A binder for this site on a type 11 methyltransferase from Halanaerobium faces a mixed surface, where acidic and basic side chains lie among aromatic rings and flexible loops. Covering such a surface strips water from charged groups, a cost that must be repaid through ion pairs, hydrogen bonds and nonpolar packing.

The target sequence, possibly a single domain of the protein, is: MAKHRFDPTKKDKLFNNDRKDRLKPMQLLKNHGLKEGDKIADIGAGNGFFAIPAAQIVKSKGRVFAVDVEEIMLRDLKINAKKADVDKTIEFIKSDEYKADLNEKVDFMLFSYLIHEIDDKELFLDNYLSFLKSNSKVLIVEWTKNDSEAGPPKEHRISRDELKKILEKKQIKNIKVEDIDEKNYLISGIKS

The starting design, a 64-residue minibinder with three helices, is: MAFTSRHDPELNERAARKLRERFGVTDDTTLDDVRDILEENLDDPDDREYLVRQQYRYLKRKRR

Co-folded model of the target and the binder:
Amino acid sequence: MAKHRFDPTKKDKLFNNDRKDRLKPMQLLKNHGLKEGDKIADIGAGNGFFAIPAAQIVKSKGRVFAVDVEEIMLRDLKINAKKADVDKTIEFIKSDEYKADLNEKVDFMLFSYLIHEIDDKELFLDNYLSFLKSNSKVLIVEWTKNDSEAGPPKEHRISRDELKKILEKKQIKNIKVEDIDEKNYLISGIKS
Amino acid sequence: MAFTSRHDPELNERAARKLRERFGVTDDTTLDDVRDILEENLDDPDDREYLVRQQYRYLKRKRR
Repeated sequence: MAKHRFDPTKKDKLFNNDRKDRLKPMQLLKNHGLKEGDKIADIGAGNGFFAIPAAQIVKSKGRVFAVDVEEIMLRDLKINAKKADVDKTIEFIKSDEYKADLNEKVDFMLFSYLIHEIDDKELFLDNYLSFLKSNSKVLIVEWTKNDSEAGPPKEHRISRDELKKILEKKQIKNIKVEDIDEKNYLISGIKS
Repeated sequence: MAFTSRHDPELNERAARKLRERFGVTDDTTLDDVRDILEENLDDPDDREYLVRQQYRYLKRKRR
């Protein structure tokens, strides 16, 4: 009996279909302009929730720079990428706390579920945005401050307004805030 | 003051306690098994990844 009844949300199989459609990384990336041949940096790549769909979009002529501070996450990502047959499209980069050297500029930069935990967010963004081409898309995905099943405590999350102000200070233009669903928001913009 | 919530031991410990109390995870549970348990019990992939990161950080701290 490896699993006991756990019911943090009282969910069962009958309700999984409604939950499966919340956040669709492939659709999100395409709708924000990621295309075949692009180079994209996925900062905070984890086990590949965005990096793998990104690799499927950009294909062999493109590249995904999958960046994570945690070596174990990159190992899991490599396994998942091989299963999806996109490991040759992904470059796996172990970062330090505030930076990694991508060795080239990219067409698209994504920060997923990460900015809230960075102490000096301006330094962090300065370091990574230096690898984004001018007039190119930046996306940031974060938890809202609504209740979540198991995400970070609300007091450790970053609000839409605070994040927008940071991007404005970094002279990101055309900033748009979108609620993806009750638990997730996205901010997009263009690097000047 | 160099540390963010990434390095806050109370966050790691809170997450590890939640994993123990709600999902039966112990210090001997591998991270692969933690992922399997969470995939069976939580719908949100970002929440699952958050808990995996916190458990990993918690275990690293305990070994030091």

All structures are computed, and every binding outcome is a prediction drawn from a modelled interface rather than a measurement. Mutations always refer to the binder. Each mutant is built on and compared with the running best, initially the starting design.

## Mutant 1: positions 43, 47 and 50

D43A+D47G+Y50E is likely to be strongly detrimental to binding, and no reliable complex emerges. In the running best, binder Asp47 hydrogen-bonds to target Trp143 and the backbone of Glu149 to Gly151, while binder Tyr50 rests against target Trp143, Gly151 and Pro152. Glycine and glutamate plausibly dismantle this helix 3 patch. The binder's loop residue Asp43 only grazes target Glu149.

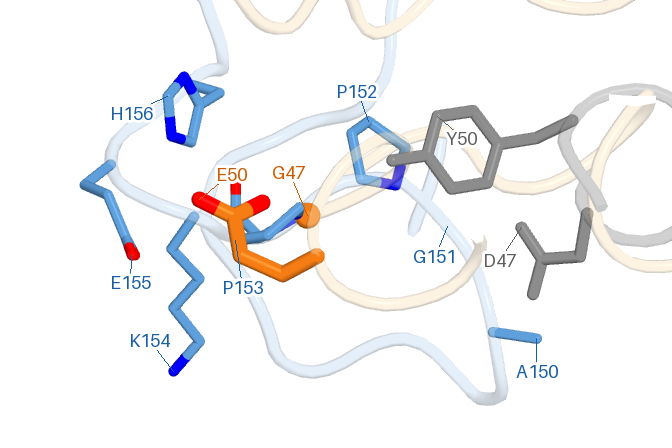
Y50E and D47G, laid onto the earlier pose near target Ala150 to His156, with old side chains gray, new ones orange and target residues blue. Dashes in these pictures mark polar contacts in a single prediction; a bond that most other predictions lack is treated as absent in the text.

## Mutant 2: positions 4, 6, 41 and 47

Following T4V+R6E+N41H+D47N, predicted binding is severely impaired, with no dependable pose. In the binder's N-terminal loop, Thr4 had hydrogen-bonded to the backbone of target Glu117, and Arg6 had paired with its carboxylate. Valine lacks the hydroxyl and glutamate reverses the charge, either of which could matter. D47N also neutralizes a hydrogen-bonding side chain, whereas binder Asn41 had no stable contact.

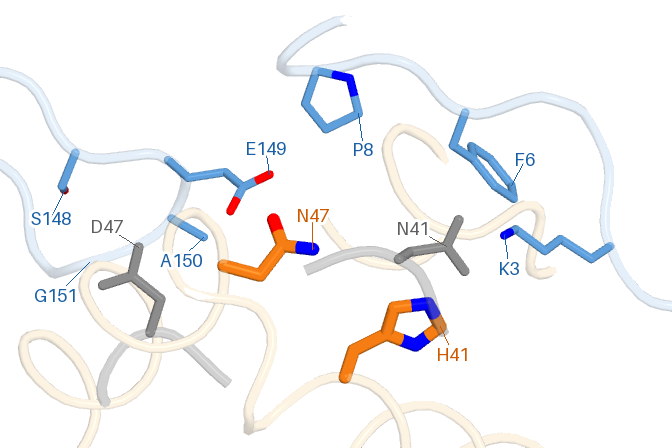
D47N and N41H, laid onto the earlier pose near target Phe6, Pro8 and Ser148 to Gly151.

## Mutant 3: positions 11, 49 and 51

According to the structural model, L11F+E49D+L51V sharply decreases binding and leaves the placement uncertain. Binder Leu11, in helix 1, had packed against target Pro153 and His156, binder Glu49 against target Asn47, and binder Leu51 against target Ala150. A bulkier ring and two shortened side chains may spoil these fits.

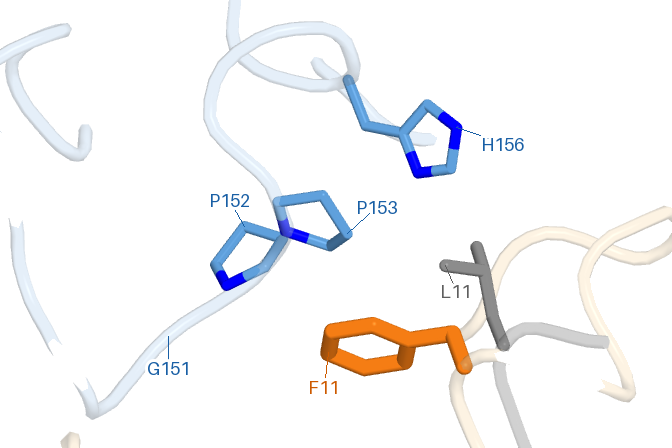
L11F beside target Pro152, Pro153 and His156.

## Mutant 4: positions 2, 14 and 44

The A2P+R14Y+D44Y variant is thought to be far less able to bind, and it finds no convincing pose. Tyrosines replace binder Arg14, which paired with target Glu155, and the binder's loop residue Asp44, which paired with target Arg22 and Lys183. Losing these salt bridges seems a likelier cause than changing binder Ala2, which had no lasting contact.

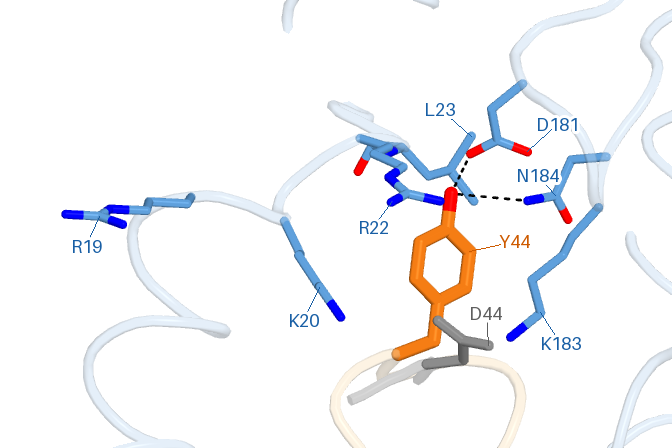
D44Y near target Arg19, Arg22 and Lys183.

## Mutant 5: positions 22, 40, 43 and 51

Carrying R22I+E40D+D43N+L51E, the binder is predicted to bind much worse, without a trustworthy pose. The first three positions only brush the target. L51E puts a carboxylate where leucine covered target Ala150, next to the acidic Glu149. That may be unfavorable, although its effect is not isolated.

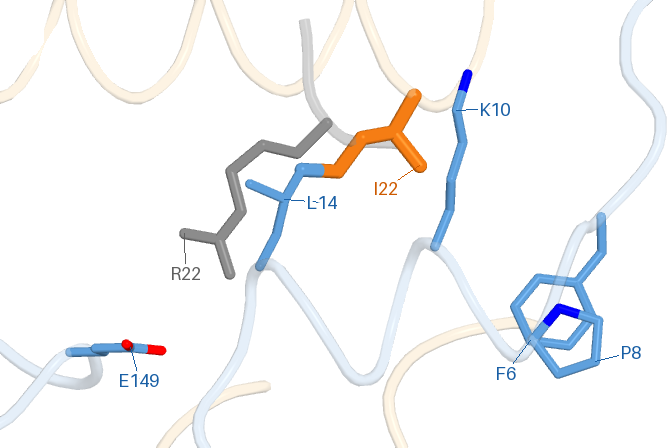
R22I near target Lys10, Leu14 and Glu149.

## Mutant 6: positions 4, 14, 44 and 47

T4R+R14Y+D44N+D47E is likely to be detrimental to binding. In a shifted pose, binder Arg4 reaches target Asp119 and His156, and binder Tyr14 stays on target Pro153. However, the salt bridges from binder positions 6, 14 and 44 disappear, and binder Glu47 keeps only the packing on target Ala150. The new contacts apparently fail to compensate.

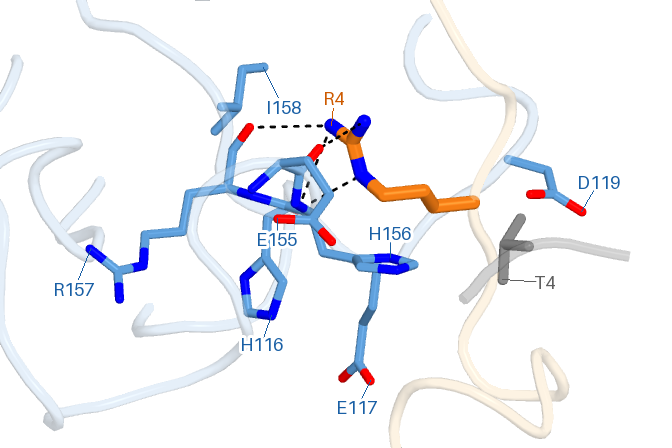
T4R near target Glu117, Asp119 and His156.

## Mutant 7: positions 35, 43 and 49

After R35N+D43E+E49A, the complex shows greatly impaired binding in the model. In helix 2, binder Asn35 offers target Asp76 a hydrogen bond in place of a salt bridge. Binder Ala49 no longer reaches target Asn47, and binder Glu43 has no steady partner. The pose moves, and binder Asp47 loses its hydrogen bond to target Trp143, so the damage may extend beyond the mutated sites.

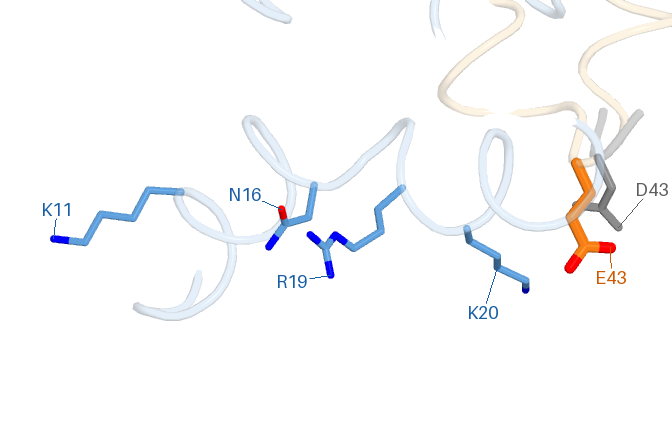
D43E near target Asn16, Arg19 and Lys20.

## Mutant 8: positions 6, 14 and 49

The structural model indicates that R6E+R14K+E49Q greatly decreases binding. As the pose shifts, binder Glu6 lies near the like-charged target Glu70, replacing an attraction to Glu117, and binder Lys14 holds neither of the arginine's contacts. Binder Gln49 keeps the hydrogen bond to the backbone of target Asn47, which points suspicion toward the two lost arginines.

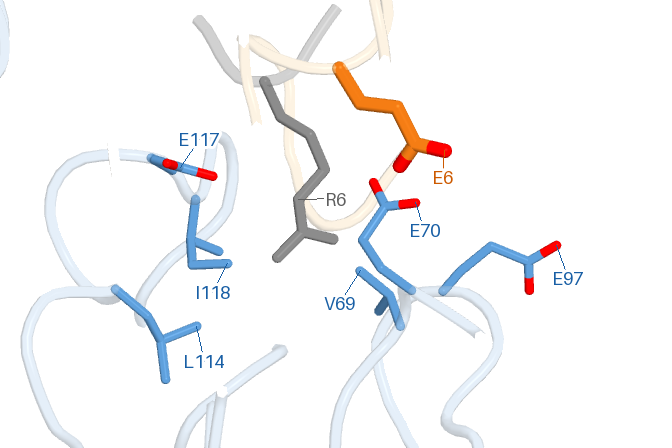
R6E near target Glu70, Glu97 and Glu117.

## Mutant 9: positions 4, 23, 24 and 42

T4R+F23V+G24I+L42N is expected to leave the binder far less able to bind, and no pose is well supported. It replaces binder Thr4, against target Glu117, and binder Leu42, against target Glu149. Binder Phe23 and Gly24 had no persistent target contacts, so any harm there might arise through the fold, particularly from restricting a loop glycine.

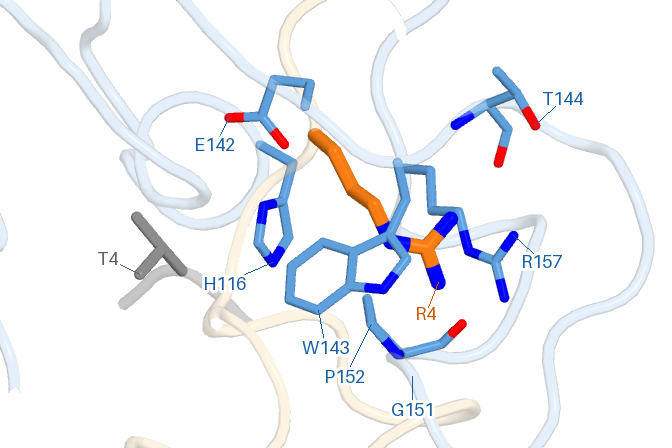
T4R, laid onto the earlier pose near target His116, Trp143 and Arg157.

## Mutant 10: positions 23, 41 and 52

With F23R+N41K+V52L, the binder is predicted to bind far worse and cannot be placed with confidence. Of these binder residues, only Val52 had a steady contact, with target Met73, and leucine preserves its nonpolar character. The contacts do not explain so large a loss.

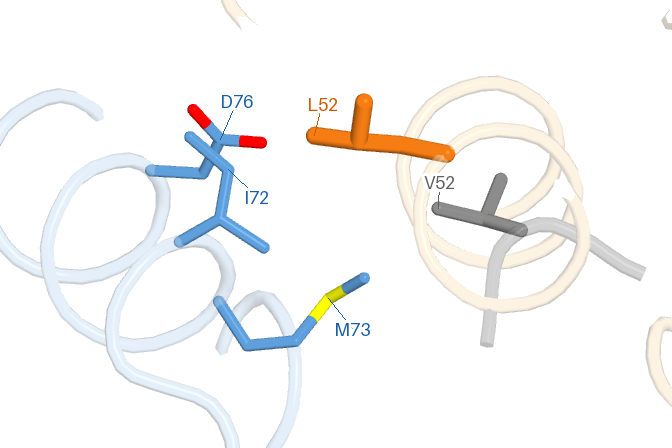
V52L beside target Ile72, Met73 and Asp76.

## Mutant 11: positions 43, 44, 47 and 50

D43E+D44L+D47Y+Y50N is probably highly detrimental to binding, and the modelled pose is unreliable. Leucine cannot form the salt bridges of binder Asp44, while the other helix 3 changes put a large ring at position 47 and remove the one at 50. Together these presumably disrupt the fit against target Trp143 and the neighboring loop.

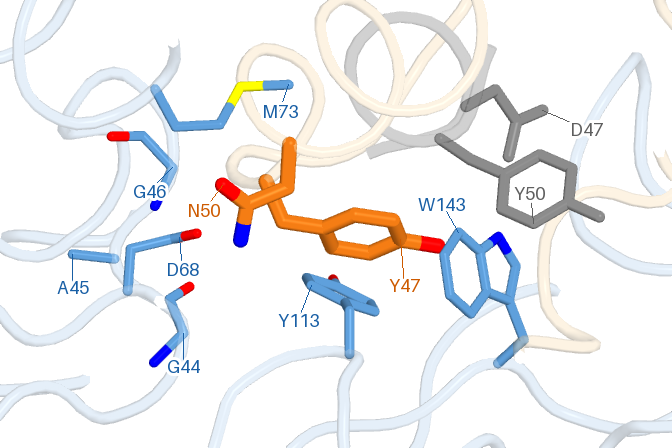
D47Y and Y50N, laid onto the earlier pose near target Asp68, Tyr113 and Trp143.

## Mutant 12: positions 6, 22, 42 and 51

Following R6K+R22V+L42V+L51F, computed binding is severely impaired, and no clear pose remains. Lysine keeps the charge of binder Arg6 but lacks its flat guanidinium group, and may fit less well against target Val69 and Glu117. The side chains facing target Glu149 and Ala150 also change size, so the cause is unresolved.

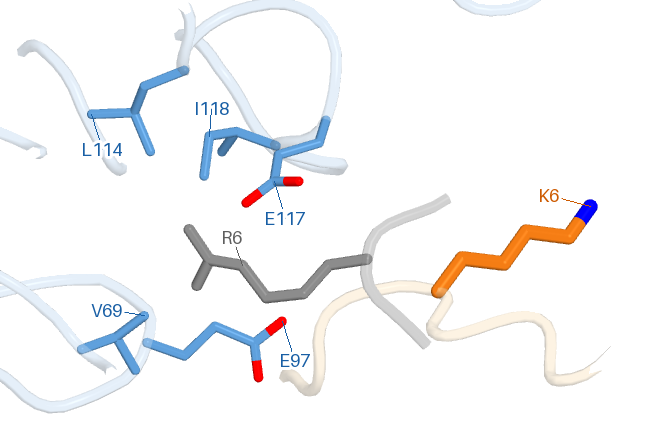
R6K, laid onto the earlier pose near target Val69, Glu97 and Glu117.

## Mutant 13: positions 31, 42 and 50

In the structural model, L31S+L42I+Y50F sharply decreases binding, leaving no credible complex. Y50F removes only a hydroxyl from the ring on target Trp143, L42I reshapes a side chain on target Glu149, and binder Leu31 scarcely met target Ile72. These contacts explain little, though serine might destabilize helix 2.

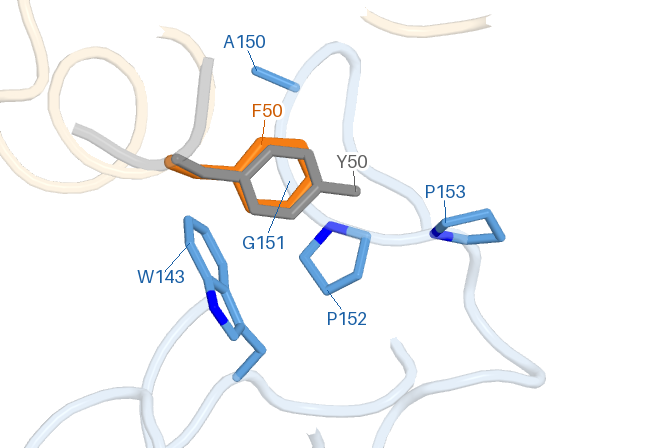
Y50F beside target Trp143, Gly151 and Pro152.

## Mutant 14: positions 44, 46 and 57

The D44E+D46E+R57K variant is thought to be about as able to bind as the running best, and is not adopted. Binder Glu44 pairs with target Arg19 and Arg22. Binder Glu46 still packs against target Tyr113 and Trp143 but loses the hydrogen bond, while binder Lys57 gives up the salt bridges to target Glu70 and Glu117. In the shifted pose, binder Phe3 gains packing on target Ile43, Asp68 and Val69, which may offset the losses.

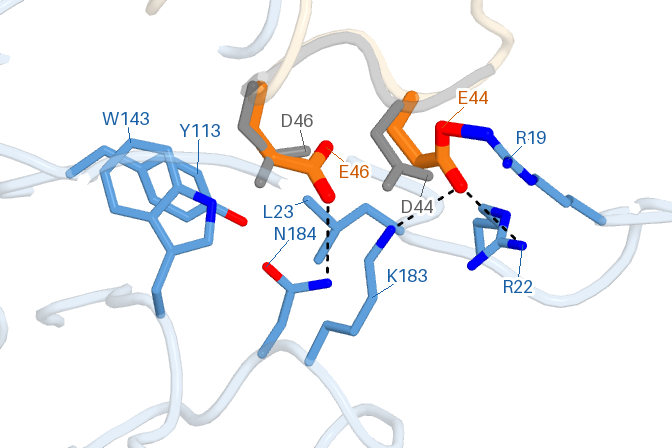
D46E and D44E near target Arg19, Arg22, Tyr113 and Trp143.

## Mutant 15: positions 22, 42 and 44

Carrying R22Y+L42A+D44E, the binder is expected to bind worse than the running best. The pose changes, bringing binder Tyr22 onto target Lys10 and Leu14, and binder Ala42 onto target Phe15. Binder Glu44 pairs only with target Lys183. The lost packing of binder Asp46 on target Trp143, and the broken pair between binder Arg14 and target Glu155, may outweigh these gains.

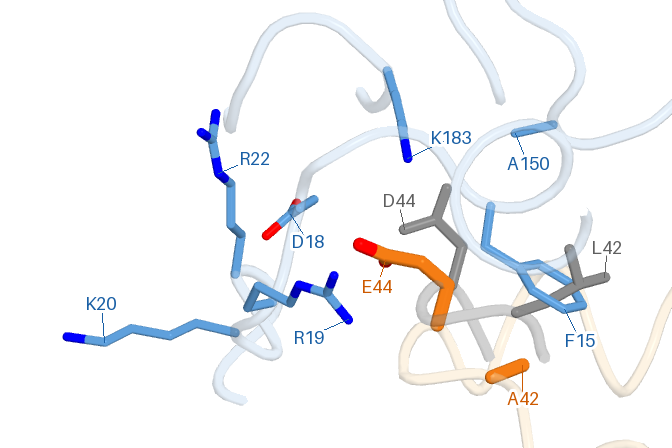
D44E and L42A near target Phe15, Arg22 and Lys183.

## Mutant 16: positions 11, 44 and 57

L11Y+D44W+R57G is likely to be very detrimental to binding, with no secure pose. Aromatic rings replace binder Leu11, on target Pro153, and binder Asp44, which faced basic residues. Glycine removes the salt bridges of binder Arg57 and may loosen helix 3. Any of these could contribute.

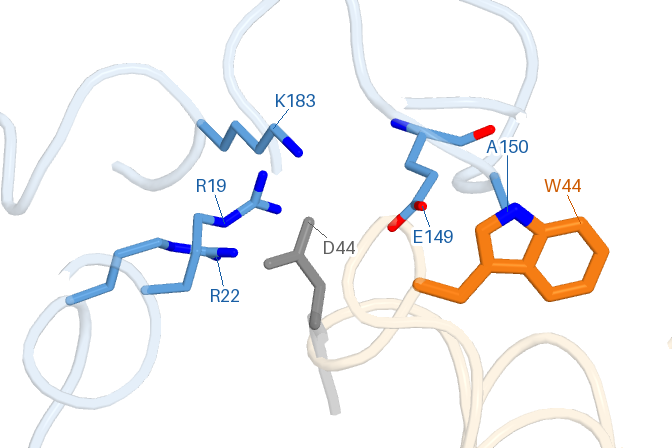
D44W, laid onto the earlier pose near target Arg19, Arg22 and Lys183.

## Mutant 17: positions 2, 25, 46 and 52

Following A2P+V25I+D46I+V52M, the complex shows improved predicted binding, and this mutant becomes the running best. Binder Ile46 gives up the aspartate's hydrogen bond but packs against target Phe49 as well as Tyr113 and Trp143, plausibly because hydrocarbon suits this aromatic cluster. Binder Met52 stays on target Met73, while binder Pro2 and Ile25 make little or no contact. The pose also shifts, adding a backbone hydrogen bond from binder Ser5 to target Glu117 and a salt bridge from binder Arg6 to target Glu97. No single mutation can be credited.

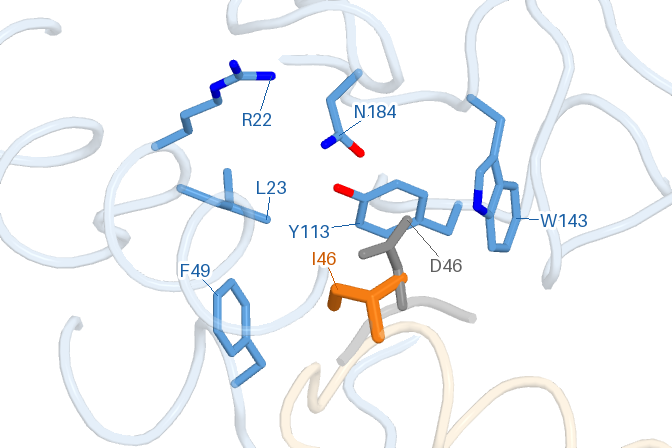
D46I among target Leu23, Phe49, Tyr113 and Trp143.

## Mutant 18: positions 3, 47 and 49

According to the structural model, F3R+D47E+E49L increases binding, and these mutations are carried forward too. Binder Leu49 loses the glutamate's hydrogen bond to the backbone of target Asn47 but packs against Gly46, Asn47 and Met73. Placing an uncharged side chain there may lower the cost of shedding water. This remains an inference, because the accompanying mutations also act: binder Arg3 loses a backbone hydrogen bond to target Asp119, and binder Glu47 stays on target Ala150 without the aspartate's recently acquired salt bridge to target Arg19.

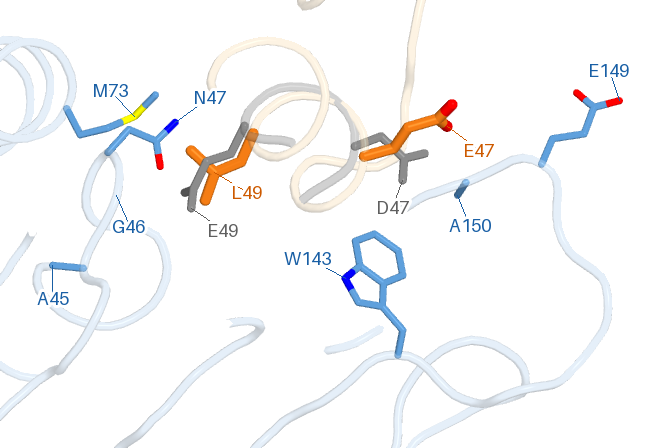
E49L and D47E near target Gly46, Asn47, Met73 and Ala150.

## What the target asks of a binder

The best design is mutant 18, carrying A2P+F3R+V25I+D46I+D47E+E49L+V52M. Its interface is modelled with confidence, and it is predicted to bind far better than the starting design.

Its sequence is: MPRTSRHDPELNERAARKLRERFGITDDTTLDDVRDILEENLDDPIERLYLMRQQYRYLKRKRR

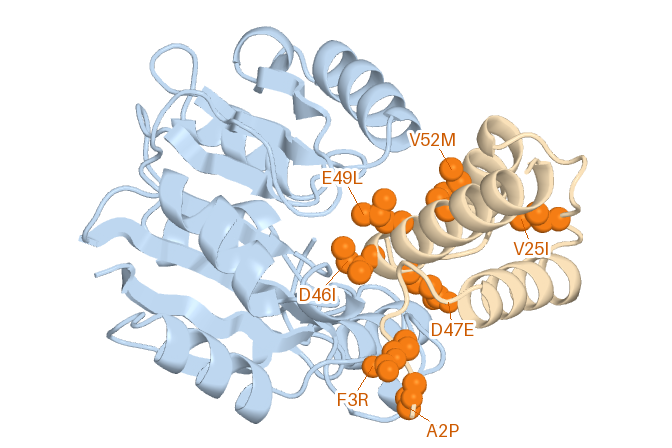
The final complex, with the target pale blue, the binder pale orange and side chains that differ from the start as orange spheres.

The predictions favor a nonpolar face on helix 3. Binder Ile46 meets target Leu23, Phe49, Tyr113 and Trp143, binder Leu49 and Met52 cover target Met73, and binder Tyr50 lies on target Trp143, Gly151 and Pro152. Position 47 accommodates either acid against target Ala150. In helix 1, binder Leu11 and Arg14 rest on target Pro153.

Around this face, the models favor complementary charges. Binder Arg6, Arg35, Arg53 and Arg57 pair with the target's acidic Glu117, Asp76, Asp68 and Glu70, while binder Asp43 and Asp44 pair with target Arg19 and Lys183. Binder Ser5 and His7 add hydrogen bonds to target Glu117 and Glu97.

The predictions argue against an acid at binder position 6, removing the charge at 44, aromatic rings at 11, and replacing Tyr50 or Leu51. Because every mutant combines several changes, these cautions describe patterns rather than isolated effects.